A helical minibinder against an Alteromonadaceae lipoprotein

The starting design is a pair of helices, 65 residues in all, lying against a mostly helical surface of an Alteromonadaceae lipoprotein. The structures are modeled, and every effect on binding is a prediction drawn from them, with nothing measured.

Target: MNKKLLITAVLTSAFLMACSKPNPIHEAMESMGDTYKSLKQAETVADKQQLIAQLEEHVLFAKQQKVKAEDQANYDEGMEKLLGEIQAIKLALSQGNIENIKPQLKALHDIEEEYHELLGVEEH

Starting binder: MSEEEKAAEKARLLAMIRGLSRQAKELRAQLNAAGQDSERQKELIDAIERVSDRFDEVRWQRRGL

A model of the two together, with the target as the first chain:
Amino acid sequence: MNKKLLITAVLTSAFLMACSKPNPIHEAMESMGDTYKSLKQAETVADKQQLIAQLEEHVLFAKQQKVKAEDQANYDEGMEKLLGEIQAIKLALSQGNIENIKPQLKALHDIEEEYHELLGVEEH
Amino acid sequence: MSEEEKAAEKARLLAMIRGLSRQAKELRAQLNAAGQDSERQKELIDAIERVSDRFDEVRWQRRGL
Repeated sequence: MNKKLLITAVLTSAFLMACSKPNPIHEAMESMGDTYKSLKQAETVADKQQLIAQLEEHVLFAKQQKVKAEDQANYDEGMEKLLGEIQAIKLALSQGNIENIKPQLKALHDIEEEYHELLGVEEH
Repeated sequence: MSEEEKAAEKARLLAMIRGLSRQAKELRAQLNAAGQDSERQKELIDAIERVSDRFDEVRWQRRGL
């Protein structure tokens, strides 16, 4: 009786391992998206500074990941463009130059969308 | 429209998306270099918004194919 449960547990463990196989790129993209949404809603410079630093960490993690060899150059280019805009936002916030923030935040979204088109990624 | 015509149009629109992205990047570089020239900043922000709006239009058109 209990031995049948142990066999079931082994199959469940294989199922959980398959279900728990993380895709680091998918996790990074989801984290980047969540952080971006919070960044758009942030009301203070201090909150924006914290969130842009968090976004940078996610982009740096994503940049370390491997994609299909044929896509790697475009993927890396996209991550580098995101980092460049993040540095521009950090600088603008530190200088109190808030007029630049809105177009820079839109640029993060537009860069993501450009590379979705280039890589052939579909949204669901 | 045929599948070949759709593929050609998607490629053309992708090239437009890439060109608009380059234009916006150049305008953002100019905005960053404008310092505290508020009239210049306003002109550049407006130009960036128009390029970004066109980028969105072209992208939506491409996705509709």

From the binder's first helix, R18 forms salt bridges with target E77 and E114, while R28 pairs with target E85. From the second, F55 rests on target D110, E113 and E114, and R59, R62 and R63 face the acidic pair E113 and E117. Each design below is made from the incumbent, the best so far, and compared with it. Substituted residues are always the binder's.

1. N32D and E49D alter an asparagine that hydrogen-bonds to target Q104 and a glutamate that grazes target K102. Relative to the incumbent, the predicted interaction is much weaker. The binder adopts a different pose, with neither aspartate in steady contact. Losing the amide's hydrogen-bond donor may contribute, but the two effects cannot be separated.

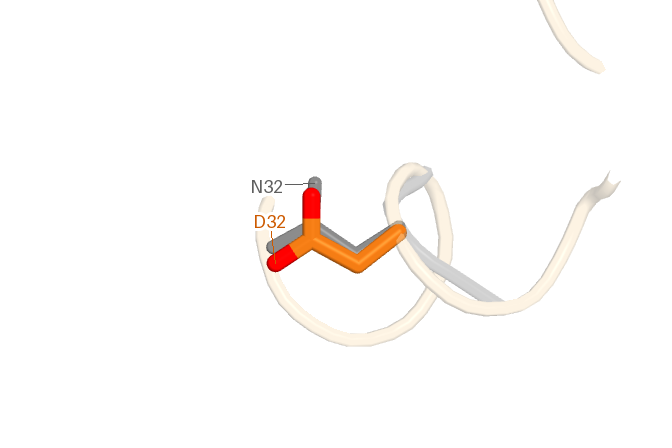
N32D, with the old binder laid onto the new pose and no target residue near enough to draw; close-ups show old side chains in gray, new ones in orange and target residues in blue. Each close-up shows one of several predicted models, with close polar atoms joined by dashes; the text counts only contacts that most of the models share.

2. A24G and W60F change two residues with no steady target contact. According to the prediction, the binder holds the target better, and both substitutions are carried forward. Neither new residue engages the target, so the contacts do not explain the gain.

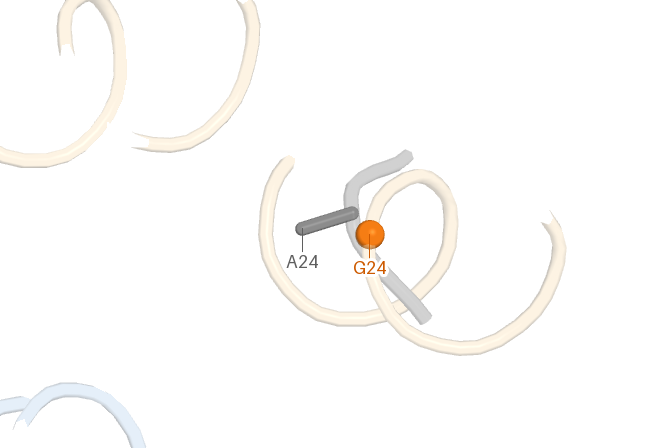
A24G, with no target residue close enough to draw.

3. I48A and S52P replace a light touch on target P103 and a serine that hydrogen-bonds to target K106 and D110. Per the model, affinity probably falls sharply. A48 still brushes P103 and P52 leans on K106, but the serine's bonds are gone, as is the one from binder N32 to target Q104. Proline has no hydroxyl and may also distort the helix.

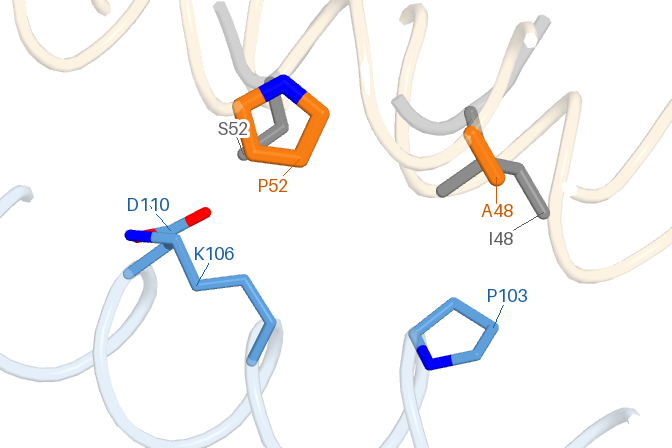
S52P and I48A, with target P103, K106 and D110.

4. R18D and D56G remove two charged partners. R18 bridges target E77 and E114, hydrogen-bonds to Y115 and lies against L118, close to the like charge of K81; D56 pairs with target K106, near D110. The modeled interaction is far weaker than the incumbent's. D18 pairs with K81 but sits near the negative E77, and G56 makes no steady contact. One new salt bridge seems a poor exchange for the arginine's network.

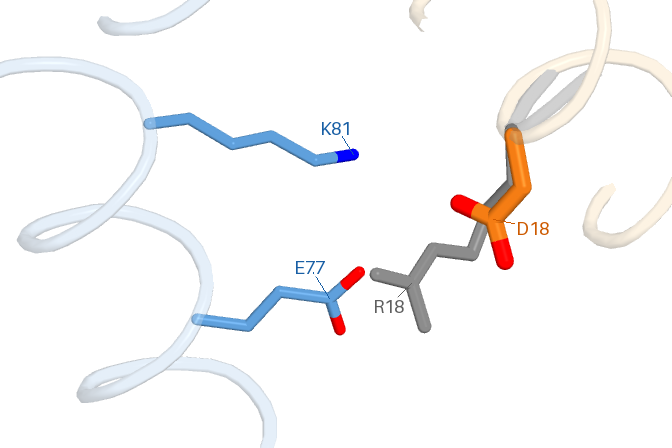
R18D, with the old binder laid onto the new pose, beside target E77 and K81.

5. Q36N shortens a loop residue hydrogen-bonded to target N97, and F55K replaces the ring lying on target D110, E113 and E114. The prediction makes the binder much worse at holding the target, and no reliable pose emerges. Lysine looks attractive among acids, but this spot may need a broad, flat surface more than a charge.

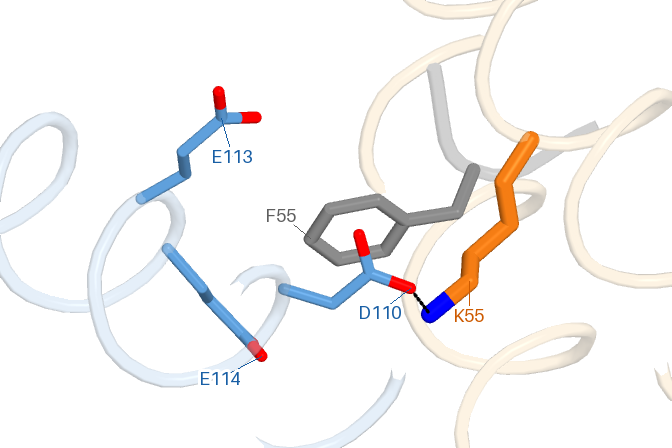
F55K, with target D110, E113 and E114.

6. N32A and R62F give up a hydrogen bond to target Q104 and a salt bridge with target E117. Computed affinity drops steeply. A32 makes no steady contact, F62 rests on E117, and binder R63 loses its bridge to target E113. Weaker charge pairing at this end is a plausible cause.

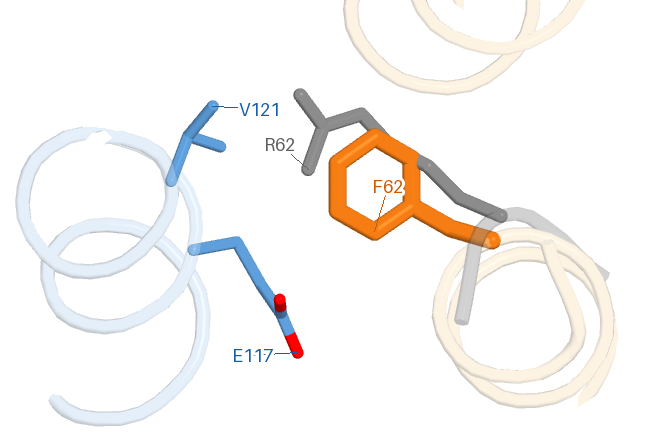
R62F, with target E117 and V121.

7. L14I changes a leucine resting on target E117 and L118, and R18M changes the arginine between target E77 and E114. Against the incumbent, the interaction is predicted to be much weaker. Neither new residue holds a contact, and binder S21 loses its hydrogen bond to E114. Methionine has length but no charge, which suggests that reach alone is insufficient here.

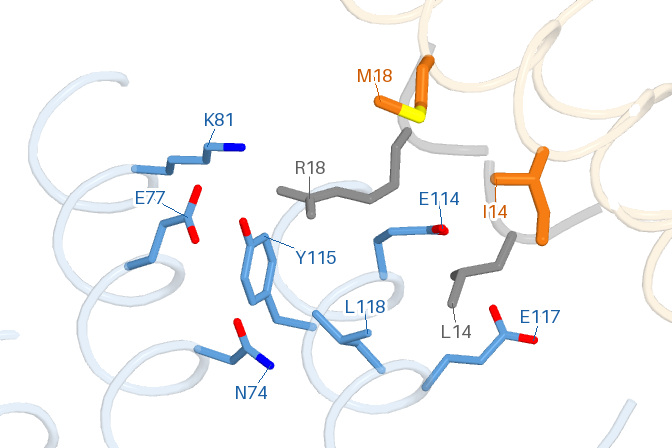
R18M and L14I, with target residues including E77, E114, Y115, E117 and L118.

8. D56N neutralizes the partner of target K106, and R63Y replaces an arginine bridging target E113 and E117. According to the prediction, the binder's hold is far poorer. N56 only skims K106 and D110, while Y63 lies against E117. Binder R59 picks up a bridge to E117, apparently too little to offset the lost pairs.

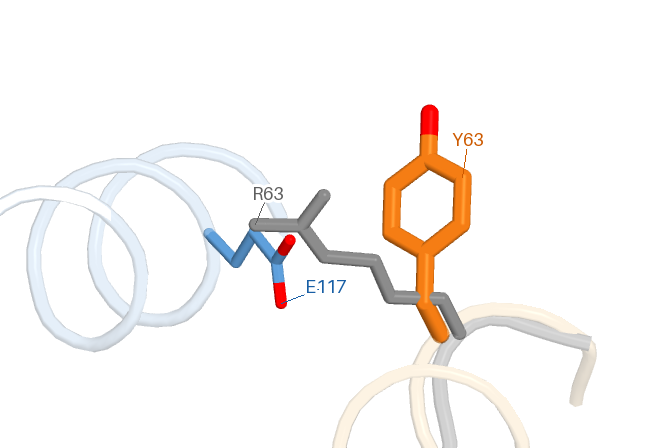
R63Y, with the old binder laid onto the new pose, beside target E117.

9. F55Y adds a hydroxyl to the ring on target D110, E113 and E114, while R59I replaces an arginine that pairs with target E113 and lies along E117. Per the model, affinity probably decreases. Y55 stays on D110 and hydrogen-bonds to the backbone of D110 and E114. I59 touches E117 without a salt bridge, and binder S52 loses its bond to D110. The retained ring may explain why the loss is milder than with F55K.

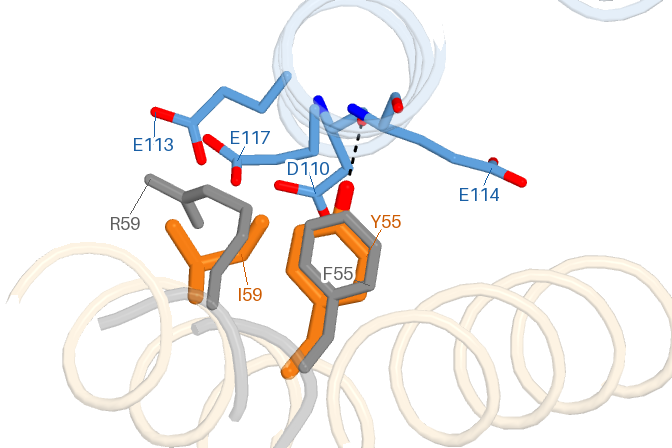
F55Y and R59I, with target D110, E113, E114 and E117.

10. R18N and R59Y replace the arginines paired with target E77 and E114 and with target E113, respectively. The predicted interaction is far weaker than the incumbent's, with no dependable placement of the binder. Removing positive charge from both helices probably leaves this acidic surface poorly matched.

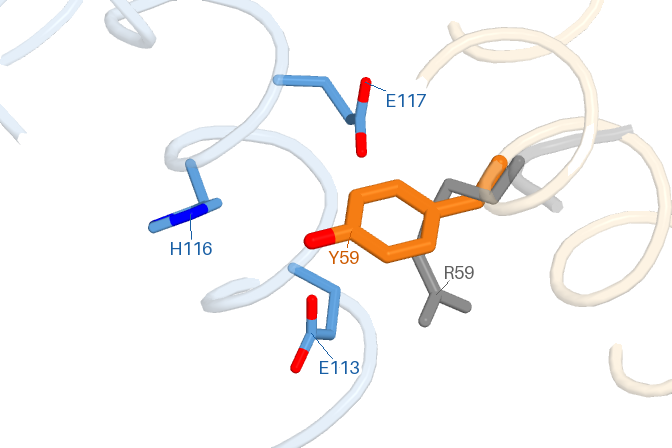
R59Y, laid onto the earlier design's pose, with target E113, H116 and E117.

11. R28Q changes an arginine that pairs with target E85 and rests on A107; Q41E changes a glutamine just touching target N97 and N100. The binder is predicted to hold the target much less well. It moves to another pose, where Q28 meets target P24 and the backbone of K66, and E41 pairs with K66. Losing the E85 bridge may help dislodge it from the original site.

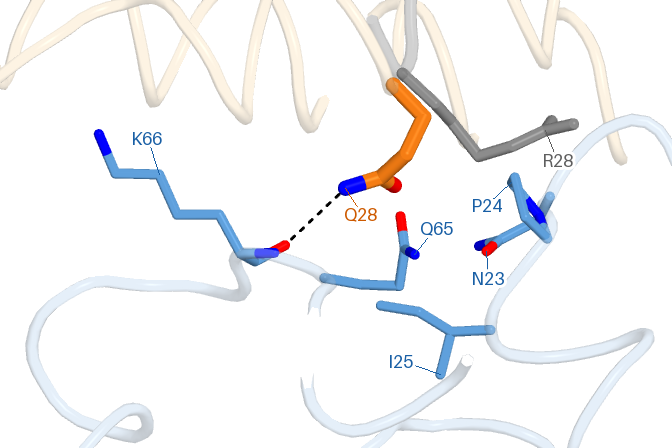
R28Q, with the old binder laid onto the new pose, near target N23, P24, I25, Q65 and K66.

12. S52T adds a methyl to the serine bonded to target K106 and D110, and F55L replaces the ring on target D110, E113 and E114. Per the model, affinity probably drops a long way, and the pose becomes uncertain. Both substitutions look conservative, but threonine may crowd its site and leucine lacks the ring's flat face.

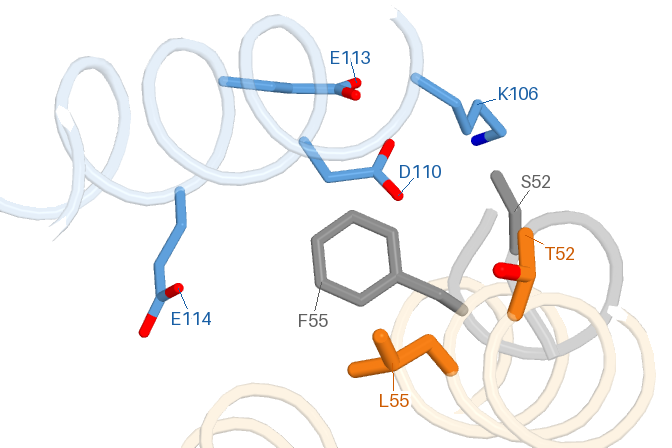
F55L and S52T, with target K106, D110, E113 and E114.

13. I17Y enlarges a residue grazing target E114 and E117, while L31A trims one resting on target N100. Relative to the incumbent, the computed interaction is much weaker, and the model cannot settle on a pose. Crowding at one position or a cavity at the other could be responsible.

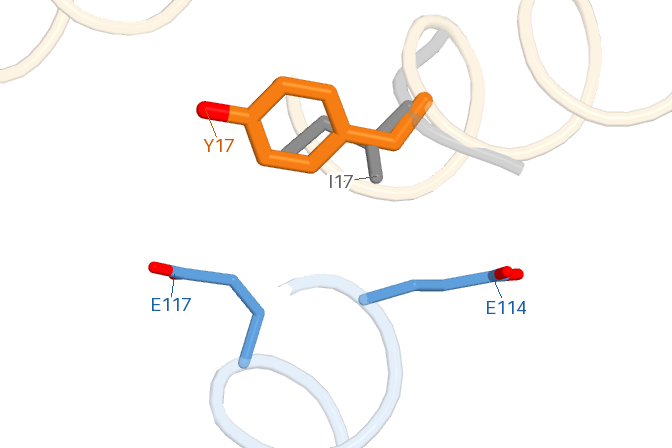
I17Y, laid onto the earlier design's pose, with target E114 and E117.

14. I17S and L31M revisit the same positions, beside target E114 and E117 and against target N100. The prediction gives a far poorer hold, again without a trustworthy pose. Since larger and smaller replacements for I17 fare alike, the original shapes may matter, perhaps for packing the binder's own helices. L31 changes both times, however, and could account for both losses.

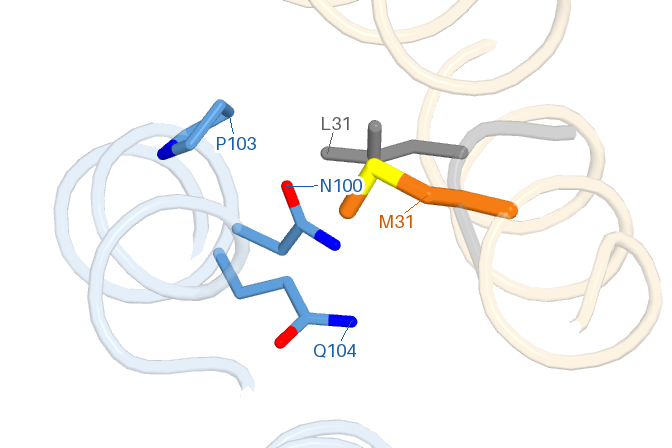
L31M, with target N100, P103 and Q104.

15. R22Q and E43R alter two charged residues that make no steady target contact. Per the model, affinity probably rises, and this design becomes the incumbent. Neither new side chain engages the target, although binder Q41 gains a hydrogen bond to target N97. The effect looks indirect and cannot be assigned to either substitution.

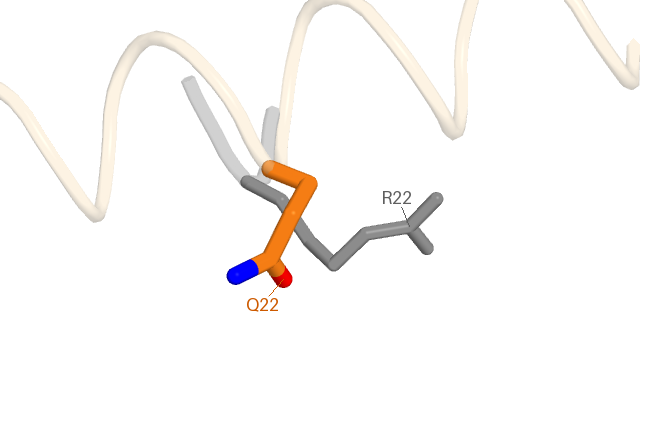
R22Q, with no target residue close enough to draw.

16. K25E reverses a charge with no steady target contact, and N32R replaces the partner of target Q104. The predicted interaction is about as strong as the incumbent's, so neither is kept from this design. E25 brushes target K81 and R32 settles on target A88, while binder Q41 loses its bond to target N97. The Q104 bond thus seems dispensable when another contact replaces it.

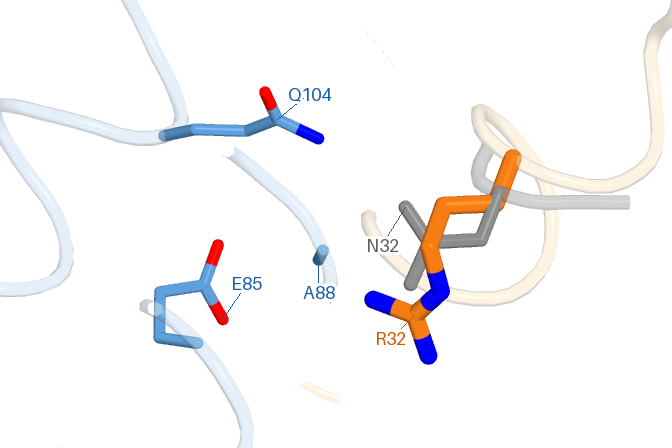
N32R, with target E85, A88 and Q104.

17. F55L again replaces the ring on target D110, E113 and E114, now alongside F60K at a position without steady target contact. According to the prediction, the binder holds much less well and has no reliable pose. F55L is common to this design and design 12, which points toward the missing ring, though F60K could also contribute.

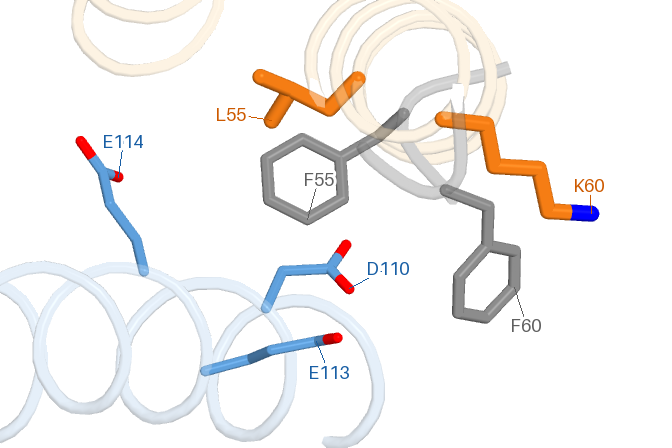
F55L and F60K, with target D110, E113 and E114.

18. K25E and E39P change residues that both lack steady target contact. Per the model, affinity probably improves, and both are carried forward. E25 lightly touches target K81, and P39 makes no steady contact. Nearby, binder Q36 trades its hydrogen bond to target N97 for one to the backbone of G96, while resting on N97, and binder Q41 gains a bond to target N100. Proline near the start of the second helix may steady the adjoining loop, but its effect is not isolated.

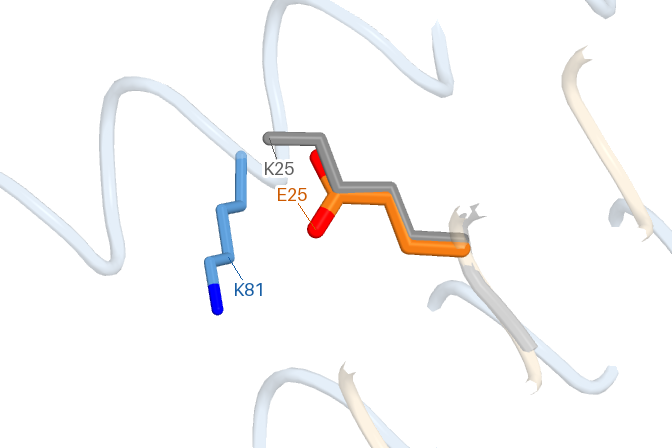
K25E, with target K81.

Design 18 is the best overall, with a confidently modeled interface and much stronger predicted binding than the start. It carries R22Q, A24G, K25E, E39P, E43R and W60F, all at positions that originally had no steady target contact.

Final binder: MSEEEKAAEKARLLAMIRGLSQQGEELRAQLNAAGQDSPRQKRLIDAIERVSDRFDEVRFQRRGL

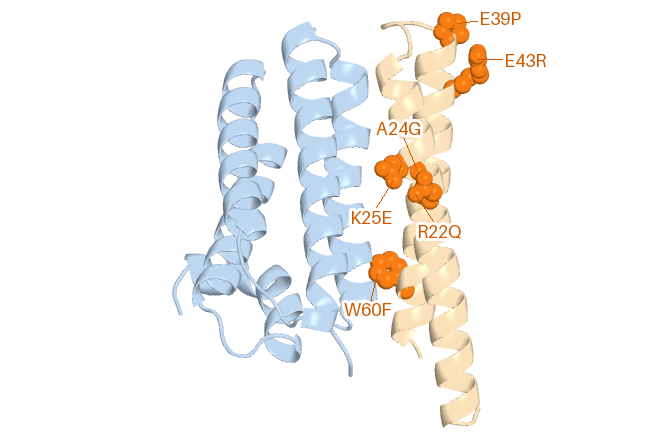
The final complex, with the target in pale blue, the binder in pale orange and side chains that differ from the start as orange spheres.

Because substitutions come in pairs, what this target wants at any one position is an inference. The predictions favor arginines facing its acidic surface: binder R18 at target E77 and E114, R28 at E85, and R59, R62 and R63 at E113 and E117. They also favor an aromatic ring at binder position 55, preferably the existing phenylalanine, with a small hydroxyl at 52 and an acid at 56 to meet target K106. Binder L14, I17 and L31 are best left as they are, and the amides of Q36 and Q41 suit the target's G96, N97 and N100.

The predictions argue against removing those arginines, putting leucine or lysine at binder position 55, or placing proline at 52 within the helix. The modeled gains come from keeping the central contacts and varying the residues around them.